Mutating a minibinder against a GGDEF domain-containing protein

The target was a GGDEF domain-containing protein from Aeromicrobium, possibly a single domain of the full protein. Its binding site was a helical surface, where a hydrophobic patch lay among charged side chains.

Target sequence: MSDQGTHVERLRDAARGGRSDAQGVAHEVGASAAQTGVPLHEVLDHVERAYRPDAPDFEVARAAALAWADASLVGLADISCDDPLTSLATVPYLRSRLAEIYRGAGSRGRRAADSHALVVVELPRAAHGNDIEQALRALDVAEVLRTVFVGDETVAQLSVRRFAALAARERADDLALDLLGVLLDRAFGAGAQPRLWVERLPASVDGVAQVLAGLGE

Starting minibinder, 66 residues: SMSPEERAQRERDVEALARVVRRRKREYGDSEATQERRARWFASFFAGGDPAAEEEIVREVLRRVR

Structure prediction before any mutation:
Amino acid sequence: MSDQGTHVERLRDAARGGRSDAQGVAHEVGASAAQTGVPLHEVLDHVERAYRPDAPDFEVARAAALAWADASLVGLADISCDDPLTSLATVPYLRSRLAEIYRGAGSRGRRAADSHALVVVELPRAAHGNDIEQALRALDVAEVLRTVFVGDETVAQLSVRRFAALAARERADDLALDLLGVLLDRAFGAGAQPRLWVERLPASVDGVAQVLAGLGE
Amino acid sequence: SMSPEERAQRERDVEALARVVRRRKREYGDSEATQERRARWFASFFAGGDPAAEEEIVREVLRRVR
Repeated sequence: MSDQGTHVERLRDAARGGRSDAQGVAHEVGASAAQTGVPLHEVLDHVERAYRPDAPDFEVARAAALAWADASLVGLADISCDDPLTSLATVPYLRSRLAEIYRGAGSRGRRAADSHALVVVELPRAAHGNDIEQALRALDVAEVLRTVFVGDETVAQLSVRRFAALAARERADDLALDLLGVLLDRAFGAGAQPRLWVERLPASVDGVAQVLAGLGE
Repeated sequence: SMSPEERAQRERDVEALARVVRRRKREYGDSEATQERRARWFASFFAGGDPAAEEEIVREVLRRVR
């Protein structure tokens, strides 16, 4: 049985379990395909076959495509000083994701700020932060962000002590922020209270570079 | 059964979650049903996939919110 046949079977089984299950499997399939050199159109063909004779669920196909793109771009877009141990997205990759969101919002007559939010975590400056300690803190933040944002959110490192998750606005509500706060306190201790806020996206894509530059300082 | 360190961590987790649920009750007027749904959602992140642990966390959180 080929790996491609197994992917279609997994996607078909997950589709019976509902959109959320199918999105999770689609994410895994897309990321694996990118790492093994399978082109995106073949990934999308697998999703289509899994839903046949029905039309494929767009959100499932989107999850697979975004996972494929993220995995493909991580290896190509690592031009910053980010520690490869964390596997966090770089600022250039986050900027590219934002540009796509602005283009999509514009084509639908909507504002990116109405559809997406940038959730920012800032750790206090460590008095004696060496490279390994910084990487371990980044891994802890990445784990917390990925625990709360389990979908196709981009999780990026903006600076030594600032991190962001790009999420749909409804996913970045007060409930999610409360959970993040509890998990961050658990990971770092109550006395090392990280800062957590939602950075409002600028009205146009032209403002994105300034926002990201200001957060990276 | 849990070690003393695990019990202490569970107590801290329950108290932290209770503070969040209590704050939301105060600020948003969450009904008892909403409080339970929120407590369960939070507990699922702390229970390690163990349904018995999840139910215990939910019960303890709601007891402290009353």

All structures and effects on binding described here were computed, not measured.

In the starting model, binder helix 2 covered the hydrophobic patch. Its Arg38, Trp41 and Phe42 gathered around target Leu175, with the aromatic pair also reaching Leu179. Binder Phe45 lay against target Thr147 and Leu179, and binder Phe46 against target Val182, Leu183 and Arg186. Helix 1 supplied the polar links: binder Asp13 paired with target Arg186, binder Arg23 and Arg24 with target Asp178, and binder Tyr28 hydrogen-bonded to target Asp174. Each round mutated the running best, initially this starting binder.

Round 1 tested Gln9Glu + Val20His, which was predicted to perform worse against the target than the running best. On helix 1, Gln9 had grazed target Arg186 and Val20 had rested against target Asp178. The variant could not be placed reliably, so its contacts offered no explanation, and the two mutations' effects were not separated here.

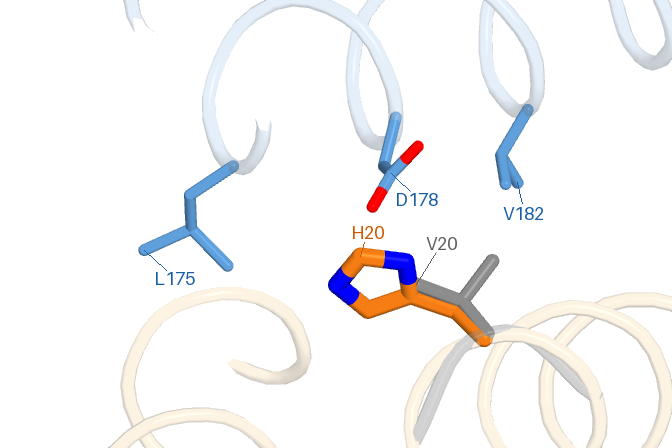
Val20His laid onto the earlier design's pose, with the old side chain in gray, the new one in orange, and target Leu175, Asp178 and Val182 in blue. Here and below, any dashes link polar atoms that lie close in one sampled model; the text goes by what most predictions agree on, which may be fewer bonds.

In round 2, after Arg23Lys, predicted affinity for the target was reduced. Arg23 on helix 1 had formed a salt bridge with target Asp178, and the lysine variant's binding geometry was uncertain. Lysine kept the positive charge, so arginine's longer reach or broader hydrogen bonding may have mattered in this particular sequence.

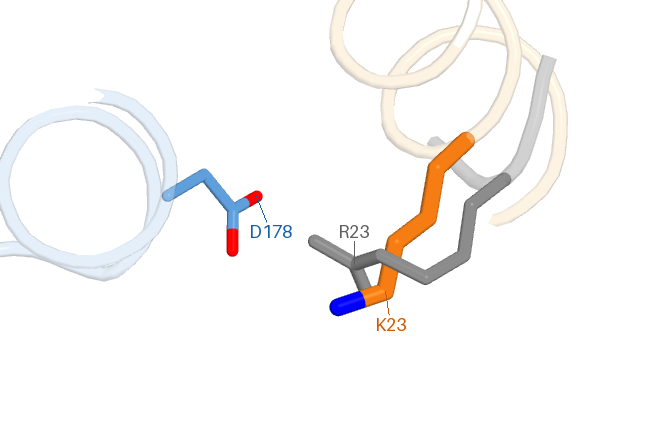
Arg23Lys beside target Asp178.

Round 3 took Gln9Glu alone, and the model made it probably a weaker binder than the running best. Glutamate might seem a natural partner for target Arg186, which the glutamine had only brushed. No dependable complex emerged, however, leaving the loss unexplained.

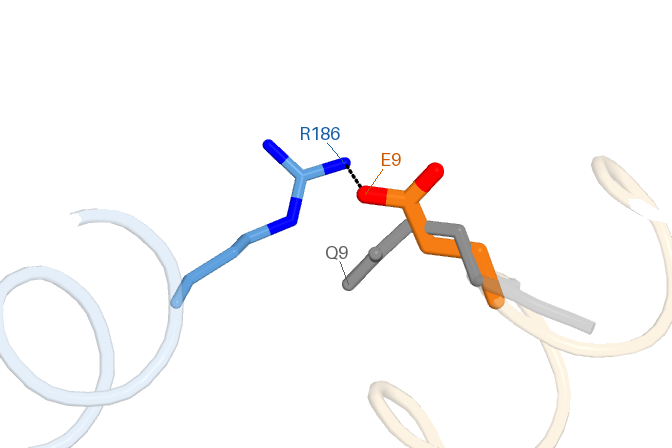
Gln9Glu near target Arg186.

The mutation in round 4 was Arg23Phe, and the computed verdict was destabilizing for binding. An uncharged ring could not keep the salt bridge to target Asp178. That was a plausible cause, although the variant's position on the target was too uncertain to confirm it.

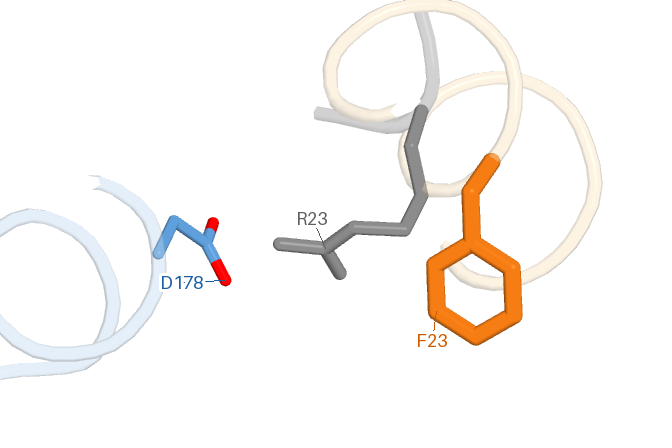
Arg23Phe beside target Asp178.

Round 5 introduced Phe46Ile, whose predicted consequence for complex formation was a loss. The ring on helix 2 had spanned target Val182, Leu183 and Arg186. A shorter, branched side chain may have covered them less well in this background, but there was no trustworthy structure in which to check.

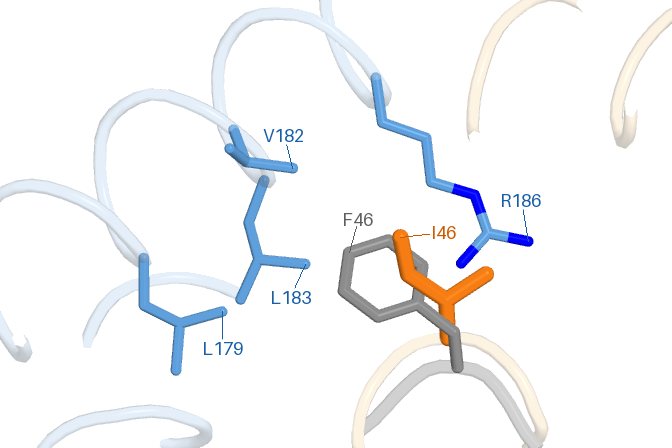
Phe46Ile with target Leu179, Val182, Leu183 and Arg186.

In round 6, the Arg24His variant was expected to bind more tightly than the running best. On helix 1, histidine kept the contact with target Leu175 and replaced the salt bridge to target Asp178 with a hydrogen bond. Elsewhere, binder Phe46 now reached target Leu179. A compact polar ring perhaps suited this border between acidic and hydrophobic surface better than a long, flexible arginine. Arg24His was carried forward.

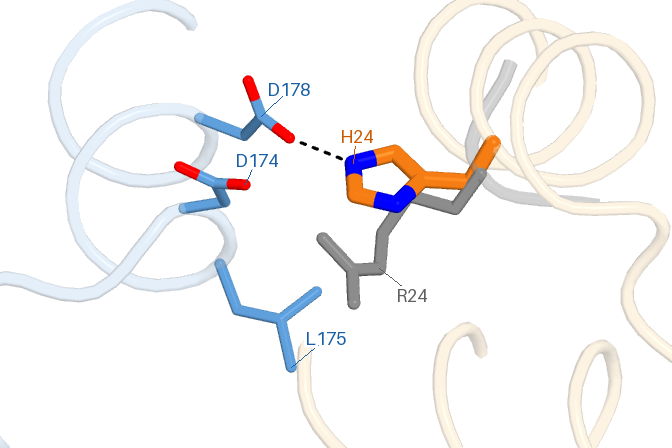
Arg24His with target Asp174, Leu175 and Asp178.

Round 7 combined Arg23Lys + Ser31Asp, predicted to perform better than the running best. Lys23 preserved the salt bridge to target Asp178, while binder residue 31, in a loop, made no lasting target contact before or after. The contacts therefore did not explain the gain. Since Arg23Lys alone had lost in round 2, either Asp31 or the newly adjacent His24 may have changed the balance. Both mutations were kept.

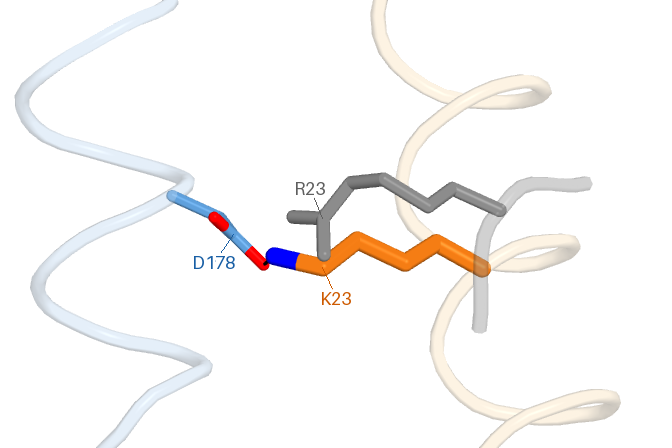
Arg23Lys next to target Asp178.

In round 8, after Tyr28Gln + Phe42Leu, modelled affinity was greatly improved. Gln28 on helix 1 gave up the tyrosine's hydrogen bond to target Asp174. Leu42 on helix 2 touched target Leu175 and Leu179, as phenylalanine had, and binder Lys23 now nestled against target Asp178 as well as pairing with its charge. The smaller leucine may have let the helices fit together more comfortably, but neither mutation was tested alone. Both joined the running best.

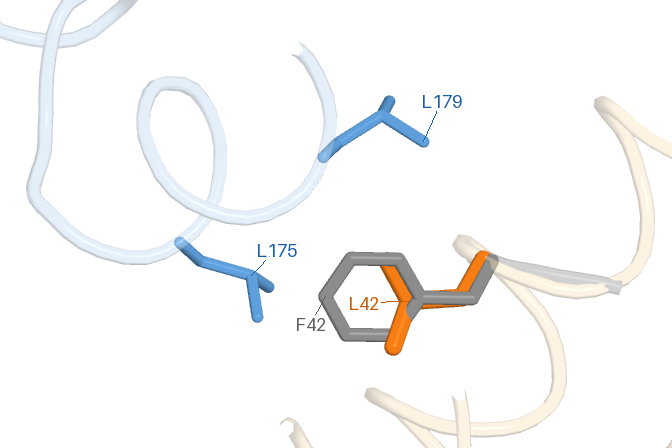
Phe42Leu against target Leu175 and Leu179.

Round 9 tried Leu42Ile + Phe45Tyr, by prediction probably a much weaker binder than the running best. Ile42 still met target Leu175 and Leu179, and Tyr45 added target Val148 to Thr147 and Leu179, while binder Lys23 lost its close packing with target Asp178. Isoleucine's branching near the backbone, or a hydroxyl in largely nonpolar surroundings, could have been costly. Touching an additional residue did not ensure a better fit.

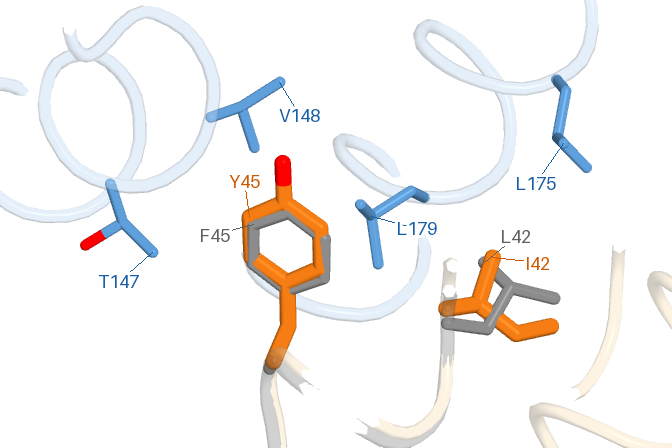
Leu42Ile + Phe45Tyr with target Thr147, Val148, Leu175 and Leu179.

The change in round 10 was His24Tyr + Phe46Asp, computed to be strongly destabilizing for binding. His24 had lain against target Asp174 and Leu175 while hydrogen-bonding to Asp178, and Phe46 had covered target Leu179, Val182, Leu183 and Arg186. The variant found no convincing placement. A carboxylate on the hydrophobic patch was a likely liability, and the bulkier ring at binder position 24 may have contributed.

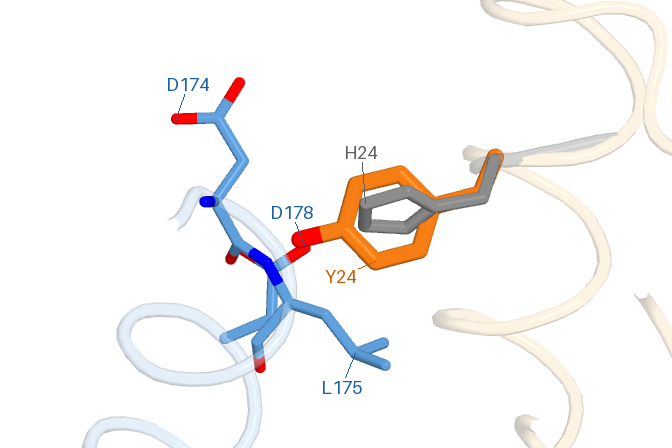
His24Tyr laid onto the earlier design's pose, with target Asp174, Leu175 and Asp178.

Round 11 made Ala16Ser + Phe45Gln, with a large predicted loss for complex formation. Ser16 on helix 1 touched target Val182, as alanine had. Gln45 kept target Leu179 but lost Thr147, and binder Phe46 slipped off target Val182. Both mutations put polar groups against hydrophobic side chains, which plausibly made burial less favorable, though their shares were unknown.

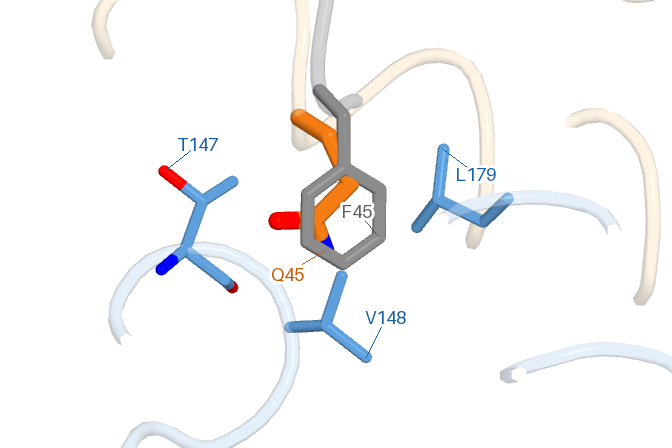
Phe45Gln with target Thr147, Val148 and Leu179.

In round 12, the Phe46Asn variant was expected to bind far less tightly than the running best. Its bound arrangement was unresolved, but this single mutation tied the loss to binder position 46. A small polar amide was presumably a poor replacement for the ring over target Leu179, Val182 and Leu183.

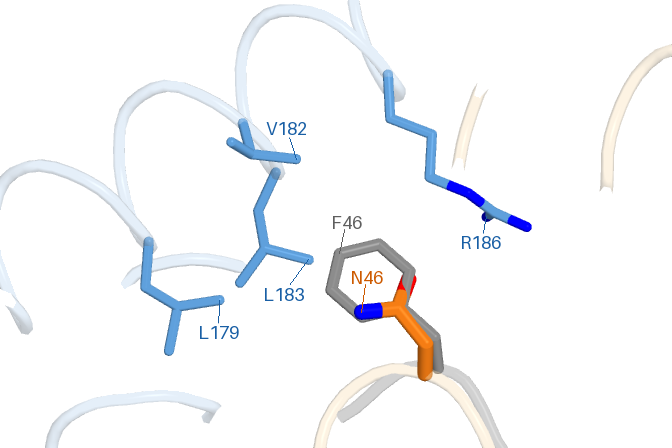
Phe46Asn laid onto the earlier design's pose, with target Leu179, Val182, Leu183 and Arg186.

Round 13 paired Trp41Leu + Phe46Trp, predicted to perform far worse than the running best. Trp41 on helix 2 had covered target Leu175, Ala176 and Leu179. Leucine offered less surface there, while tryptophan at binder position 46 may have been too bulky. Without a reliable model of the complex, neither idea could be checked.

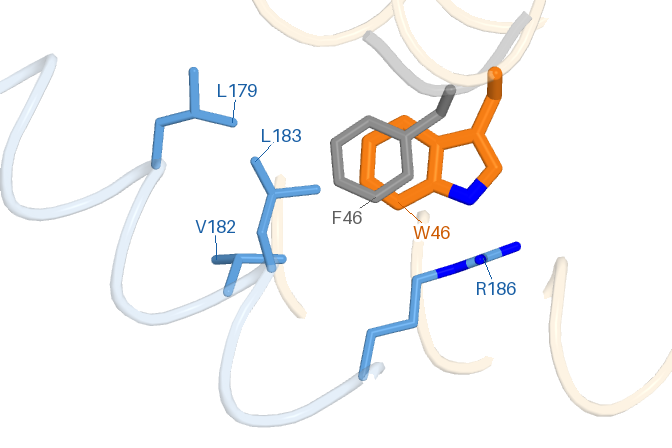
Phe46Trp laid onto the earlier design's pose, with target Leu179, Val182, Leu183 and Arg186.

In round 14, after Phe46Val, predicted affinity was essentially unchanged. Valine retained only target Arg186 among the ring's partners, but binder Leu17 came against target Val182 and binder Phe45 reached target Leu183. These neighbors appeared to compensate. Isoleucine had fared worse in round 5, though in a different background, so tolerance for a smaller hydrophobic residue may have depended on its surroundings. The running best kept Phe46.

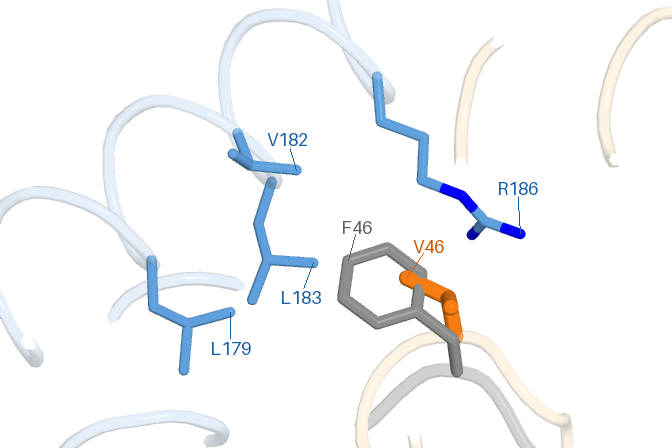
Phe46Val with target Leu179, Val182, Leu183 and Arg186.

Round 15 tested Glu15Gln + Gln28His, modelled as probably about as good a binder as the running best. Neither helix 1 position engaged the target consistently before or after mutation, which fitted the lack of effect. Neither mutation was kept.

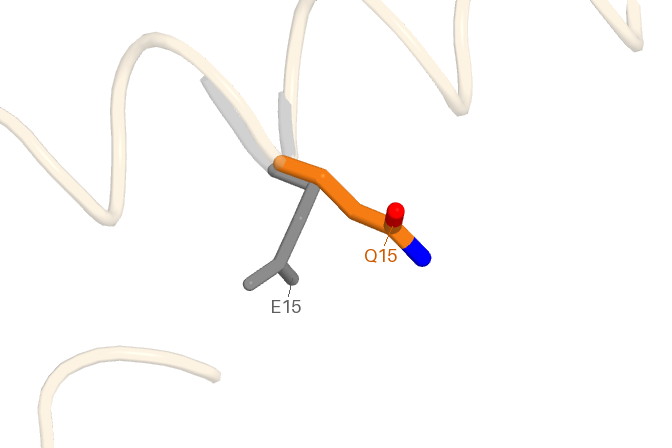
Glu15Gln, with no target residue near enough to be drawn.

The change in round 16 was Ala16Met + Lys23Met, and the computed verdict was strongly destabilizing for binding. Ala16 had sat against target Val182, where a long methionine might not fit, and Met23 could not form the salt bridge to target Asp178. Either could have mattered, but the variant's docking was too uncertain to tell.

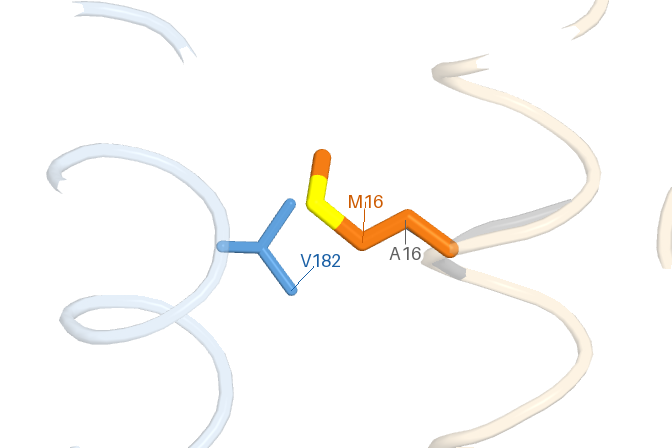
Ala16Met laid onto the earlier design's pose, beside target Val182.

Round 17 introduced Gln9Glu + His24Ser, whose predicted consequence for complex formation was a large loss. Glu9 stayed against target Arg186 and added a salt bridge to it. Ser24, however, lost the histidine's contacts with target Asp174, Leu175 and Asp178, and binder Glu27 came close to the similarly negative target Asp174. Lost packing and charge repulsion may have outweighed the new ion pair, although Gln9Glu had also been unfavorable alone in round 3. The running best stood.

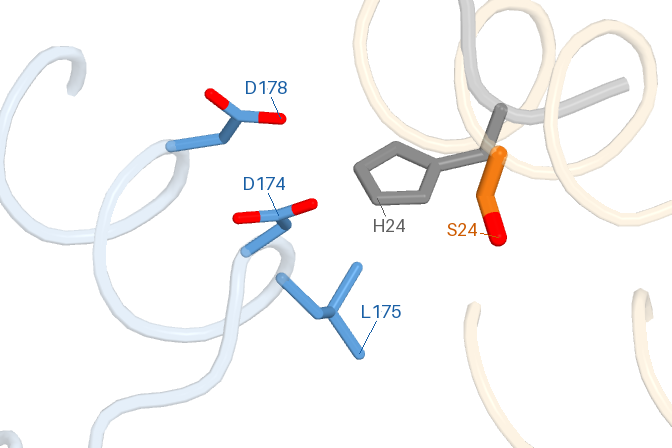
His24Ser with target Asp174, Leu175 and Asp178.

The best design overall was the round 8 variant, carrying Arg23Lys + Arg24His + Tyr28Gln + Ser31Asp + Phe42Leu. It was predicted to bind far better than the start, and its interface was modelled with confidence.

Final sequence: SMSPEERAQRERDVEALARVVRKHKREQGDDEATQERRARWLASFFAGGDPAAEEEIVREVLRRVR

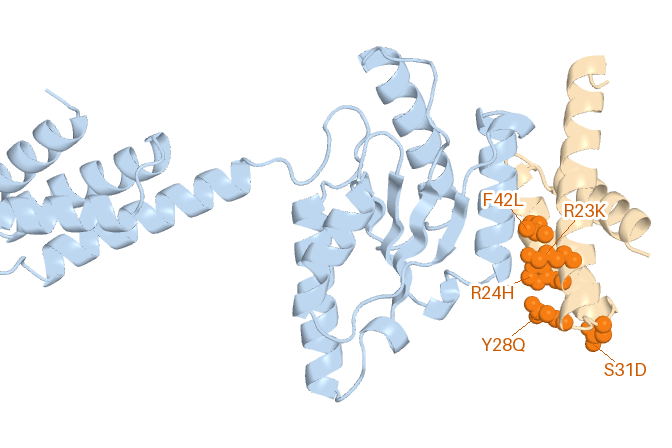
The whole final complex, with the target in pale blue, the binder in pale orange, and side chains that differ from the start as orange spheres.

Taken together, the predictions favored a hydrophobic helix 2 face over target Leu175, Leu179, Val182 and Leu183, carried by binder Trp41, Leu42, Phe45 and Phe46, with Arg38 alongside. Position 46 had the most direct evidence: phenylalanine served well, valine matched it in the final background, and asparagine was much worse. Isoleucine lost in the starting background, so hydrophobicity alone was not enough. Support for tryptophan at 41, leucine at 42 and phenylalanine at 45 came only from paired mutations.

On helix 1, the predictions favored a positive side chain at 23 for target Asp178, and histidine at 24 to hydrogen-bond to that aspartate while covering target Asp174 and Leu175. The best design also kept small nonpolar residues at 16 and 20, with Gln9 and Asp13 beside target Arg186, whereas binder positions 15 and 28 tolerated the changes tried. The computed outcomes argued against polar or charged groups on the hydrophobic patch, removal of the charge at 23, and glutamate at 9. Less certainly, because those mutations came in pairs, they also argued against extra bulk at 16, 20 or 46, and against replacing His24 with serine or tyrosine.